# Mutating a nanobody against NrdH

Our target was the glutaredoxin-like protein NrdH from Microbacterium.

Target sequence: MSLPSHLTAPPSGDITVWTKPSCVQCTAVKRRLTEAGVPFTERDLTAEEHESDLEYFRKLGYRSAPITAHGAVAVPGFVPAEIDRIIAAWRAEKDAEVGA

Starting nanobody, numbered sequentially rather than by an antibody scheme: QVQLVESGGGLVQAGGSLRLSCAASGYTDSIALMGWFRQAPGKEREGVAAMDKREDETLYADSVKGRFTISRDKGKNTVYLQMDSLKPEDTATYYCAAVQLDYNGIARFHWGQGTQVTVSS

This is the structural model for those sequences.
């Protein structure tokens, strides 16, 4: 069993949303990202290949989906202000890459 | 702001031992978990060991179980990684990591600049 994936957090610039089936708040997060034109990877917390993610989030005290992560930050639930901060951070990072 | 400083890396023969240290400083009150990950050139990051401060639980990657031991100083935000029976495949840069949770449940991840461990045959 490997350690939870967020200790090996994805590179800067990737947004990941952990979801589960029949999750209204998960849909809300994904819609907000999509409407902002921001790409993300979706991971199903009920999938066998993501069992270590589920176990780790439970140890952090996260009891349900969604969980949205970018860089060094993870946000549980649908919290619009925090999702917007992730979007802004992604855009700023993308702008810095283009300017380079 | 949390700062993490790793130390204790070096060159060692296969079968040997090293002890890594990581001290967290700054706003450390809400650290829920500390641990280690590693990365070798051309490979993905690999979680190695972690310690959940609240439940005193430890987690290990299968590749290091029985050989590595994570521990901490009581009353401090310092963790150690005792690495025994080292193998050439353990060669990597080792990073200390910490996870802070605020009272809204938002997690913030921190990691240091890393310390090199090289295991020669």
């Amino acid at each position: 069993m490997s350690l939870p994936s967020h200790l090996t957090a994805p590179p800067s610039g990737d947004i990941t949303v952990w979801t589960k089936p029949s999750c209204v708040q998960c849909t809300a997060v994904k819609r907000r990202l999509t409407e902002a034109g921001v790409p993300f990877t979706e991971r199903d917390l009920t999938a066998e290949e993501h069992e270590s993610d589920l176990e780790y989030f439970r140890k952090l005290g996260y009891r349900s989906a969604p969980i949205t992560a970018h860089g060094a930050v993870a946000v549980p639930g649908f919290v619009p202000a925090e999702i917007d901060r992730i979007i802004a951070a992604w855009r700023a990072e993308k702008d810095a890459e283009v300017g380079a | 702001q949390v700062q993490l400083v790793e130390s204790g890396g070096g060159l060692v023969q296969a079968g040997g031992s090293l002890r890594l240290s990581c001290a967290a400083s700054g706003y450390t009150d809400s650290i829920a978990l500390m641990g280690w990950f590693r990365q070798a050139p051309g490979k993905e990051r690999e979680g190695v060991a972690a310690m959940d401060k609240r439940e005193d639980e430890t987690l290990y990657a299968d590749s290091v179980k029985g050989r590595f031991t994570i521990s901490r100083d009581k009353g401090k935000n310092t963790v150690y990684l005792q690495m025994d029976s080292l193998k050439p495949e353990d060669t990597a840069t080792y990073y200390c990591a910490a996870v802070q949770l605020d009272y809204n449940g938002i997690a913030r991840f921190h990691w240091g600049q890393g310390t090199q461990v090289t295991v020669s045959s």

Every structure and every effect on binding here came from a computer model, and none was measured.

## R108T

We began in the nanobody's CDR3 with R108T, and predicted binding stayed about the same. R108 had only grazed target A72 and V73, and the threonine still grazed A72. The long, charged side chain apparently contributed little. The starting design remained the parent sequence.

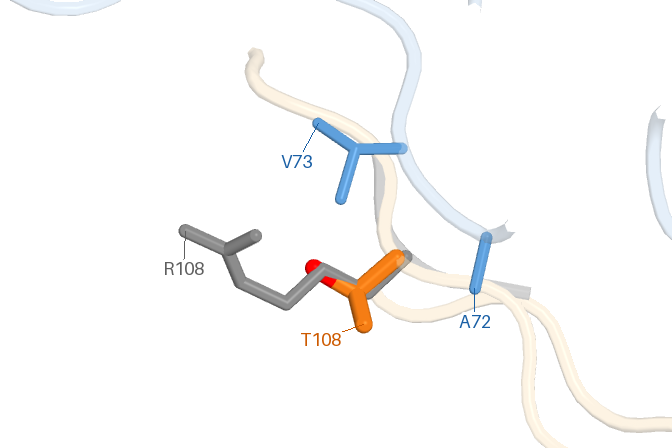
R108T beside target A72 and V73, with the old side chain in gray, the new one in orange and target residues in blue. Dashes in these pictures mark polar contacts in a single prediction; some don't hold up in repeat predictions, and the text doesn't count them.

## V99Y

Also in CDR3, V99Y made predicted binding much weaker. The valine had rested against target L60, a simple hydrophobic contact. With tyrosine, the model could not place the nanobody reliably, so there were no new contacts to read. A plausible inference was that the ring needed more room than the site offered.

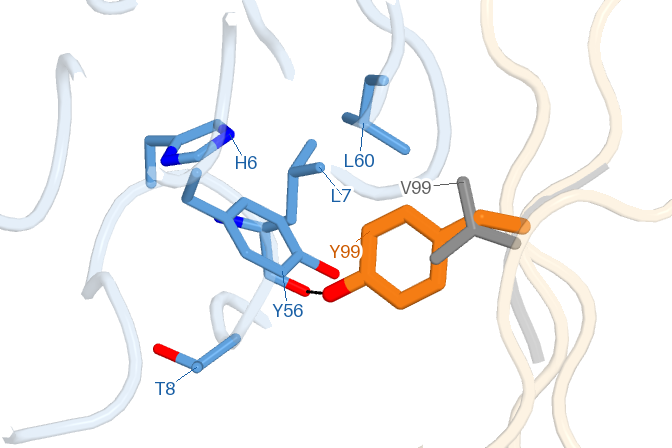
V99Y with target L7, Y56 and L60.

## I106Y

Further along the loop, I106Y also gave much weaker predicted binding. I106 had lain against target V75 and E82, and the mutant had no trustworthy docked position. Trading a compact, branched side chain for a long aromatic one may have crowded this patch.

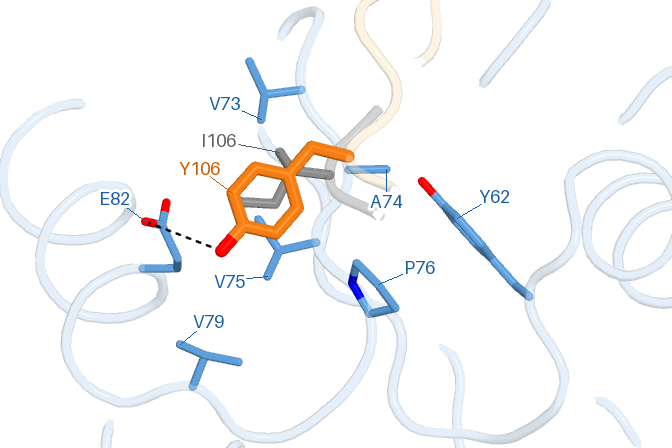
I106Y among target Y62, V75, P76 and E82.

## I106F

With I106F, predicted binding was weaker, though the drop was smaller than with tyrosine. The complex was again too uncertain to show what became of the contacts with target V75 and E82. Since phenylalanine lacks tyrosine's hydroxyl, the ring itself seemed to be part of the trouble.

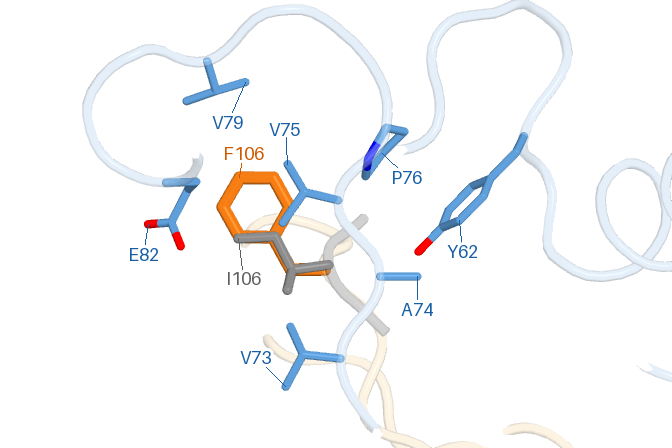
I106F among target Y62, V75, P76 and E82.

## V99T

Back at binder position 99, V99T left predicted binding essentially unchanged. Threonine, which has nearly the shape of valine, kept the contact with target L60 and added a hydrogen bond to target Y56. Elsewhere, binder F109 reached target L7, and binder W111 reached target P11.

Why did extra contacts bring no gain? Perhaps the cost of taking a hydroxyl out of water offset them. We kept V99.

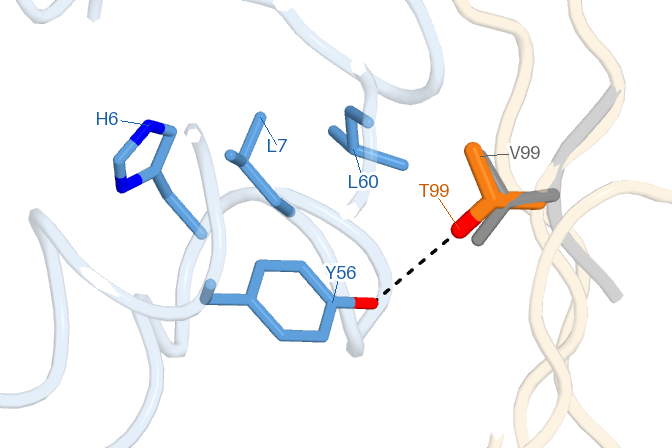
V99T with target L7, Y56 and L60.

## A107E/F109L

The CDR3 double mutant A107E/F109L had much weaker predicted binding. In the parent sequence, the backbone of binder A107 hydrogen-bonded to target Y62 and to the backbone of target A74. Binder F109 paired its backbone with that of target A72 and lay across target A72, V73 and A74.

The mutant could not be docked with confidence. A glutamate so close to those backbone bonds might have disturbed them, but this mutant alone could not separate the two mutations.

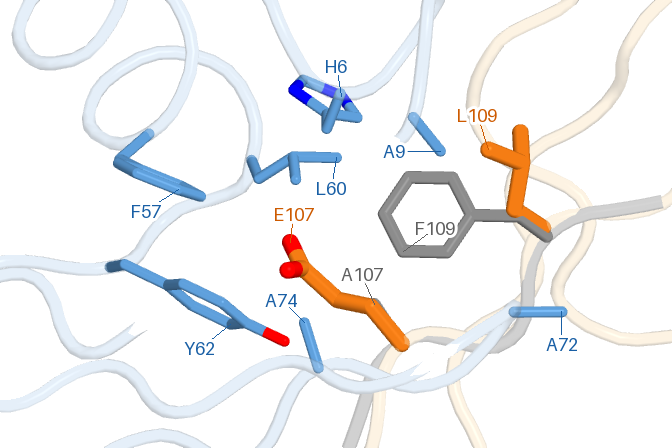
A107E/F109L laid onto the parent's pose, with target Y62, A72 and A74.

## A107V/F109P

Predicted binding was also much weaker for A107V/F109P, and its placement was unreliable. Proline has no backbone NH to donate and restricts the chain, so it could have upset the pairing with target A72. Valine could equally have crowded the bonds to target Y62 and A74. Either mutation, or both, may have been responsible.

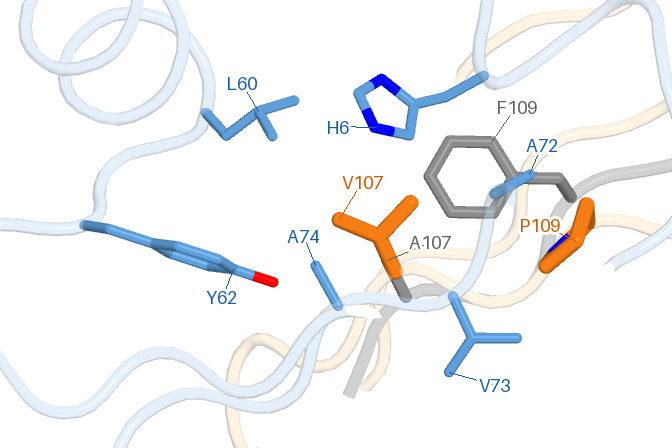
A107V/F109P with target Y62, A72, V73 and A74.

## E57G/I106F

E57G/I106F paired a CDR2 mutation with one we had already seen, and predicted binding came out weaker. Glycine removed the salt bridge from binder E57 to target K59, while phenylalanine replaced the isoleucine beside target V75 and E82. No dependable complex emerged. Because I106F alone had been similarly unfavorable, we learned little about the salt bridge.

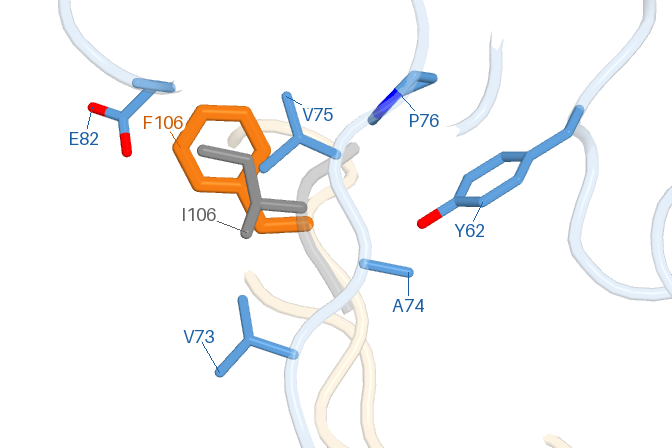
The I106F mutation of E57G/I106F, with target V75, P76 and E82.

## I106V/F109L

I106V/F109L made no appreciable difference to predicted binding. The valine still touched target V75 and E82. The leucine kept the backbone bond and side-chain contact with target A72, while trading target V73 and A74 for L7. Binder F37 also met target L7, and binder D102 came near the like charge of target E82.

Leucine's acceptability here cast suspicion on A107E in the earlier pair, although that mutation was never tested alone.

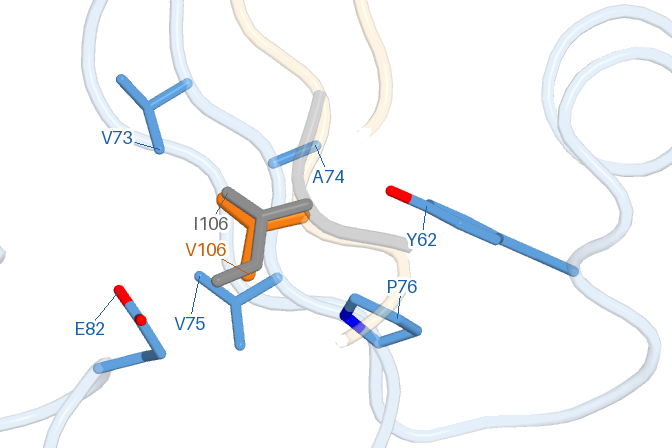
The I106V mutation of I106V/F109L, with target V75, P76 and E82.

## I106V/F109G

With I106V/F109G, predicted binding again held level. Binder V106 stayed against target V75 and E82, and G109 kept the backbone bond to target A72 despite having no side chain. Binder V99 lost target L60, and binder L101 lost target Y62. Target E82 gained a salt bridge from binder R108, along with a like-charged neighbor in binder D102.

The ring at 109 thus looked dispensable, though the new salt bridge may have compensated for it. Neither I106V mutant was carried forward.

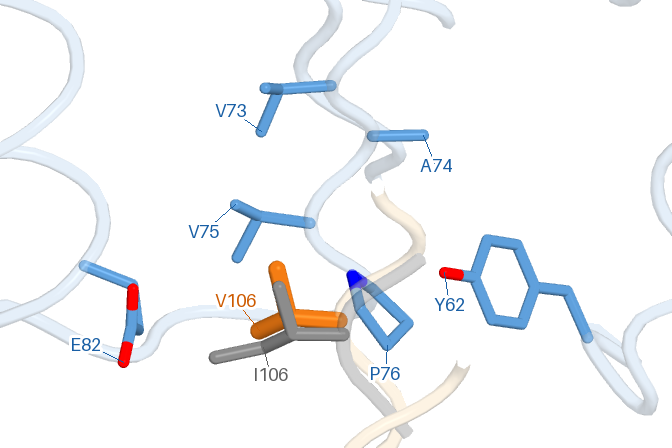
The I106V mutation of I106V/F109G, with target V75, P76 and E82.

## R108G

R108G led to much weaker predicted binding and an uncertain complex. The arginine's faint contacts with target A72 and V73 did not explain this, particularly as threonine had been tolerated. Glycine may have made the chain too flexible between binder A107 and F109, whose backbones both bonded to the target.

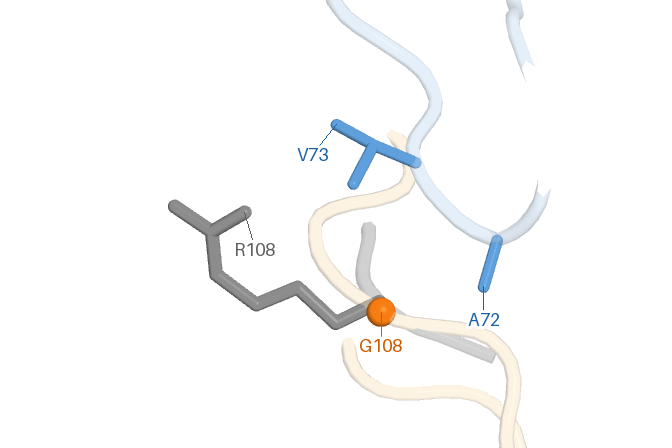
R108G laid onto the parent's pose, beside target A72 and V73.

## G105Y

For G105Y, in CDR3, predicted binding was about that of the parent sequence. The backbone hydrogen bond to target Y62 survived, but the ring added no contact of its own. Binder F109 picked up target L7, and binder W111 picked up target A9 and P11, without evident benefit. There seemed to be room for a large side chain, but the tyrosine was not kept.

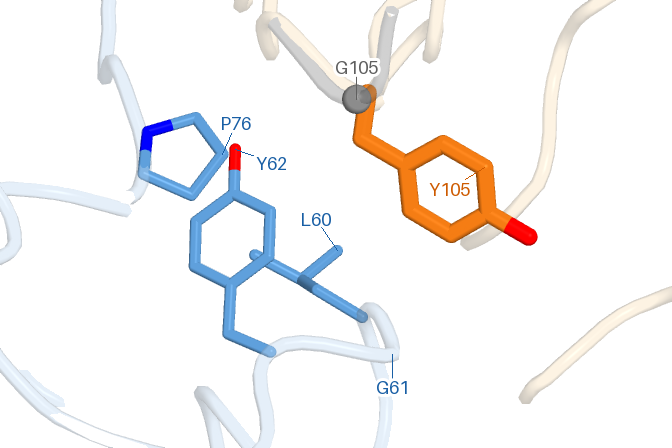
G105Y with target G61, Y62 and P76.

## F109D

Predicted binding became much weaker with F109D. The phenylalanine had covered target A72, V73 and A74, and the mutant found no convincing position. Leucine and glycine had both been tolerated alongside I106V, so the likelier problem was placing a charge against this nonpolar stretch, rather than losing the ring.

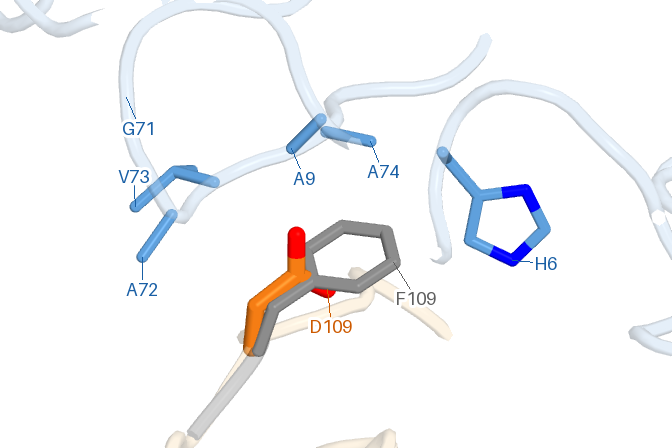
F109D laid onto the parent's pose, with target A72, V73 and A74.

## G105P

G105P gave weaker predicted binding. Glycine and tyrosine had both made a backbone hydrogen bond to target Y62, whereas the proline complex was too uncertain to interpret. Proline's missing NH or its rigid ring may have interfered with that bond. Our parent sequence was still the starting design.

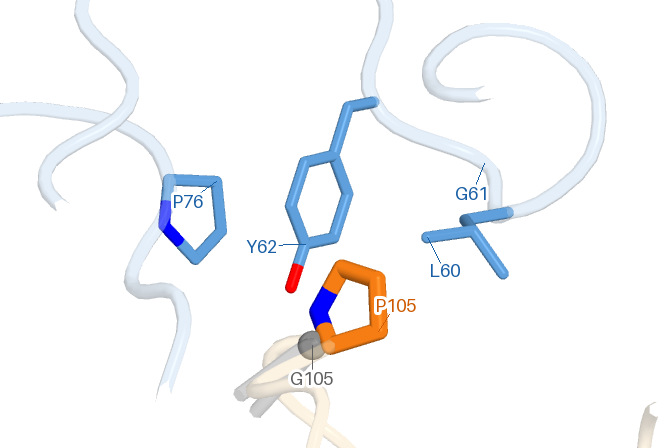
G105P with target G61, Y62 and P76.

## D52G/G105R

D52G/G105R changed CDR2 and CDR3 together, and predicted binding was stronger. Binder R105 kept the backbone bond to target Y62 and added a hydrogen bond to the backbone of target G61. Binder D52 had only brushed target K59, and the glycine made no consistent contact. Binder F109 and W111 gained target L7 and P11, respectively, while binder E57 lost its salt bridge to target K59.

Arginine's reach to the target loop was an appealing explanation, but neither mutation was tested alone. This mutant became the parent sequence.

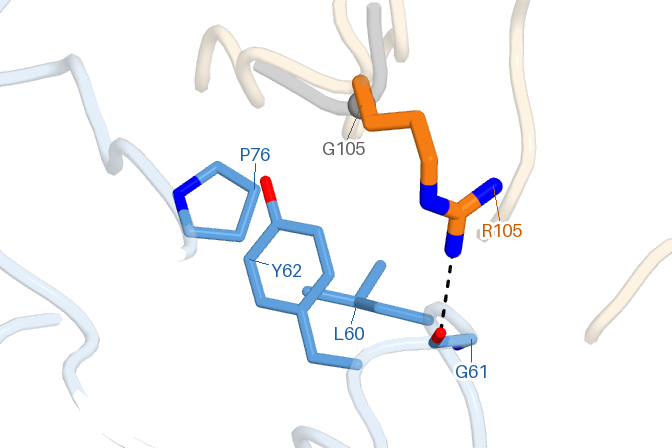
The G105R mutation of D52G/G105R, with target G61, Y62 and P76.

## G52T

On that background, G52T strengthened predicted binding further. Where glycine had offered no side chain, threonine leaned against target K59. Binder E57 also settled against that lysine and recovered its salt bridge. Binder R105 came to rest on target Y62, although binder L33 lost a contact with target L60.

A small, uncharged side chain against the lysine's hydrocarbon stem may have helped position it for the salt bridge. We carried T52 forward.

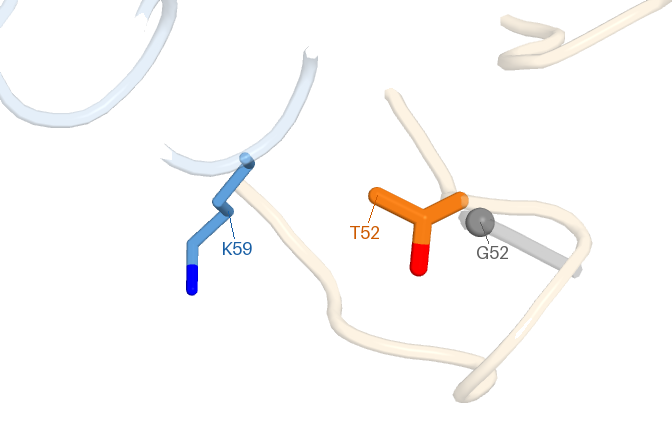
G52T beside target K59.

## V99L

V99L added just one carbon, and predicted binding was much weaker. Valine's contact with target L60 gave way to a complex the model could not settle. With threonine tolerated and tyrosine disfavored, this suggested that the site needed a small side chain branched at its beta carbon. V99 stayed.

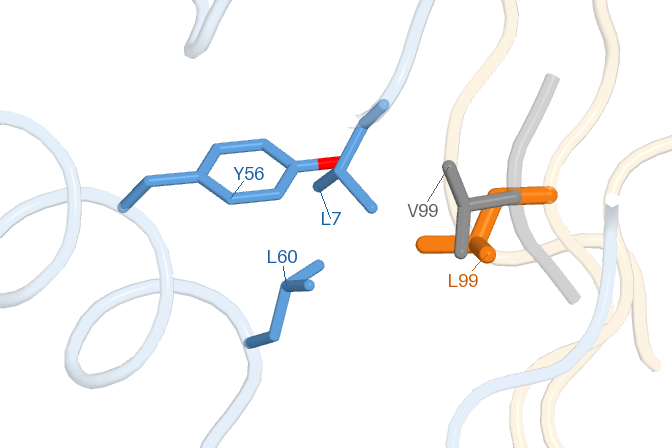
V99L with target L7, Y56 and L60.

## L33M

In CDR1, L33M produced stronger predicted binding. The leucine had touched only target Y56, whereas methionine reached Y56, K59 and L60 along the target helix. In the framework, binder R45 also gained a hydrogen bond to the backbone of target P10. The longer, unbranched side chain probably followed the helix surface more closely, and M33 joined the parent sequence.

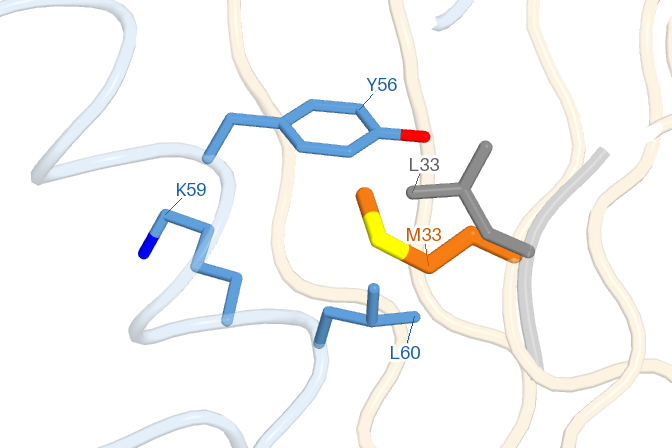
L33M with target Y56, K59 and L60.

## I106D

With I106D, predicted binding was much weaker. In this parent sequence, the isoleucine had rested on target E82. The aspartate touched target V75 and formed a salt bridge with target R85, but it also sat near the negative charge of E82. Binder F37 and W111 lost target P10 and P11, respectively. Repulsion and the lost packing plausibly outweighed the salt bridge, and I106 was retained.

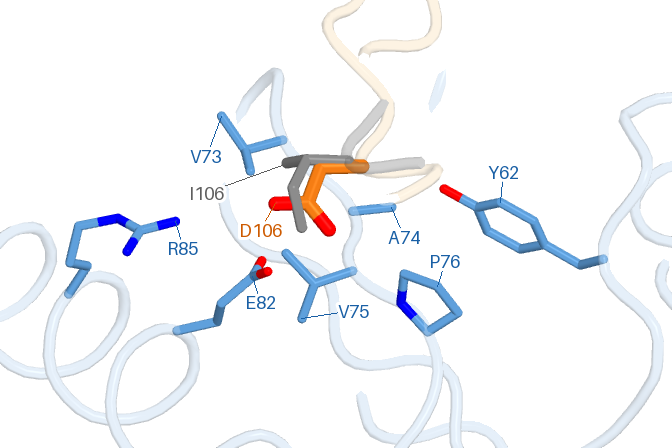
I106D with target V75, E82 and R85.

## L33M/D52T/G105R

The best design carried L33M/D52T/G105R relative to the start. Its predicted binding was much stronger than the starting nanobody's, with moderate confidence in the modelled interface.

Final sequence: QVQLVESGGGLVQAGGSLRLSCAASGYTDSIAMMGWFRQAPGKEREGVAAMTKREDETLYADSVKGRFTISRDKGKNTVYLQMDSLKPEDTATYYCAAVQLDYNRIARFHWGQGTQVTVSS

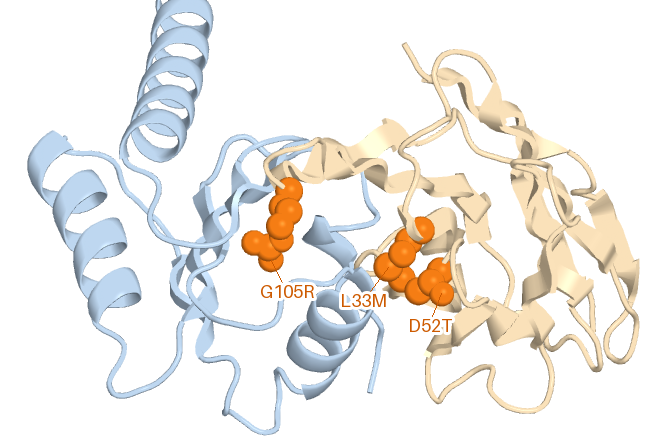
The whole final complex, with the target in pale blue, the binder in pale orange and the L33M/D52T/G105R side chains as orange spheres.

So what did this target want? Along the target helix bearing Y56, K59 and L60, the predictions favored flexible methionine at binder position 33, threonine at 52 and small, beta-branched valine or threonine at 99. Binder E57 supplied a salt bridge there, and binder L59 and L101 added packing. Framework residues F37, R45, D62 and W111 met the target's N-terminal segment, though they were never varied.

At target Y62 and A72 to A74, the predictions favored preserving the backbone hydrogen bonds from binder positions 105, 107 and 109. The best design had arginine at 105 and alanine at 107. Isoleucine or valine suited 106, arginine or threonine suited 108, and phenylalanine at 109 could give way to leucine or glycine, at least alongside I106V.

The predictions disfavored larger side chains at binder position 99, aromatic rings at 106, aspartate at 106 or 109, proline at 105, glycine at 108, and both double mutants that replaced A107.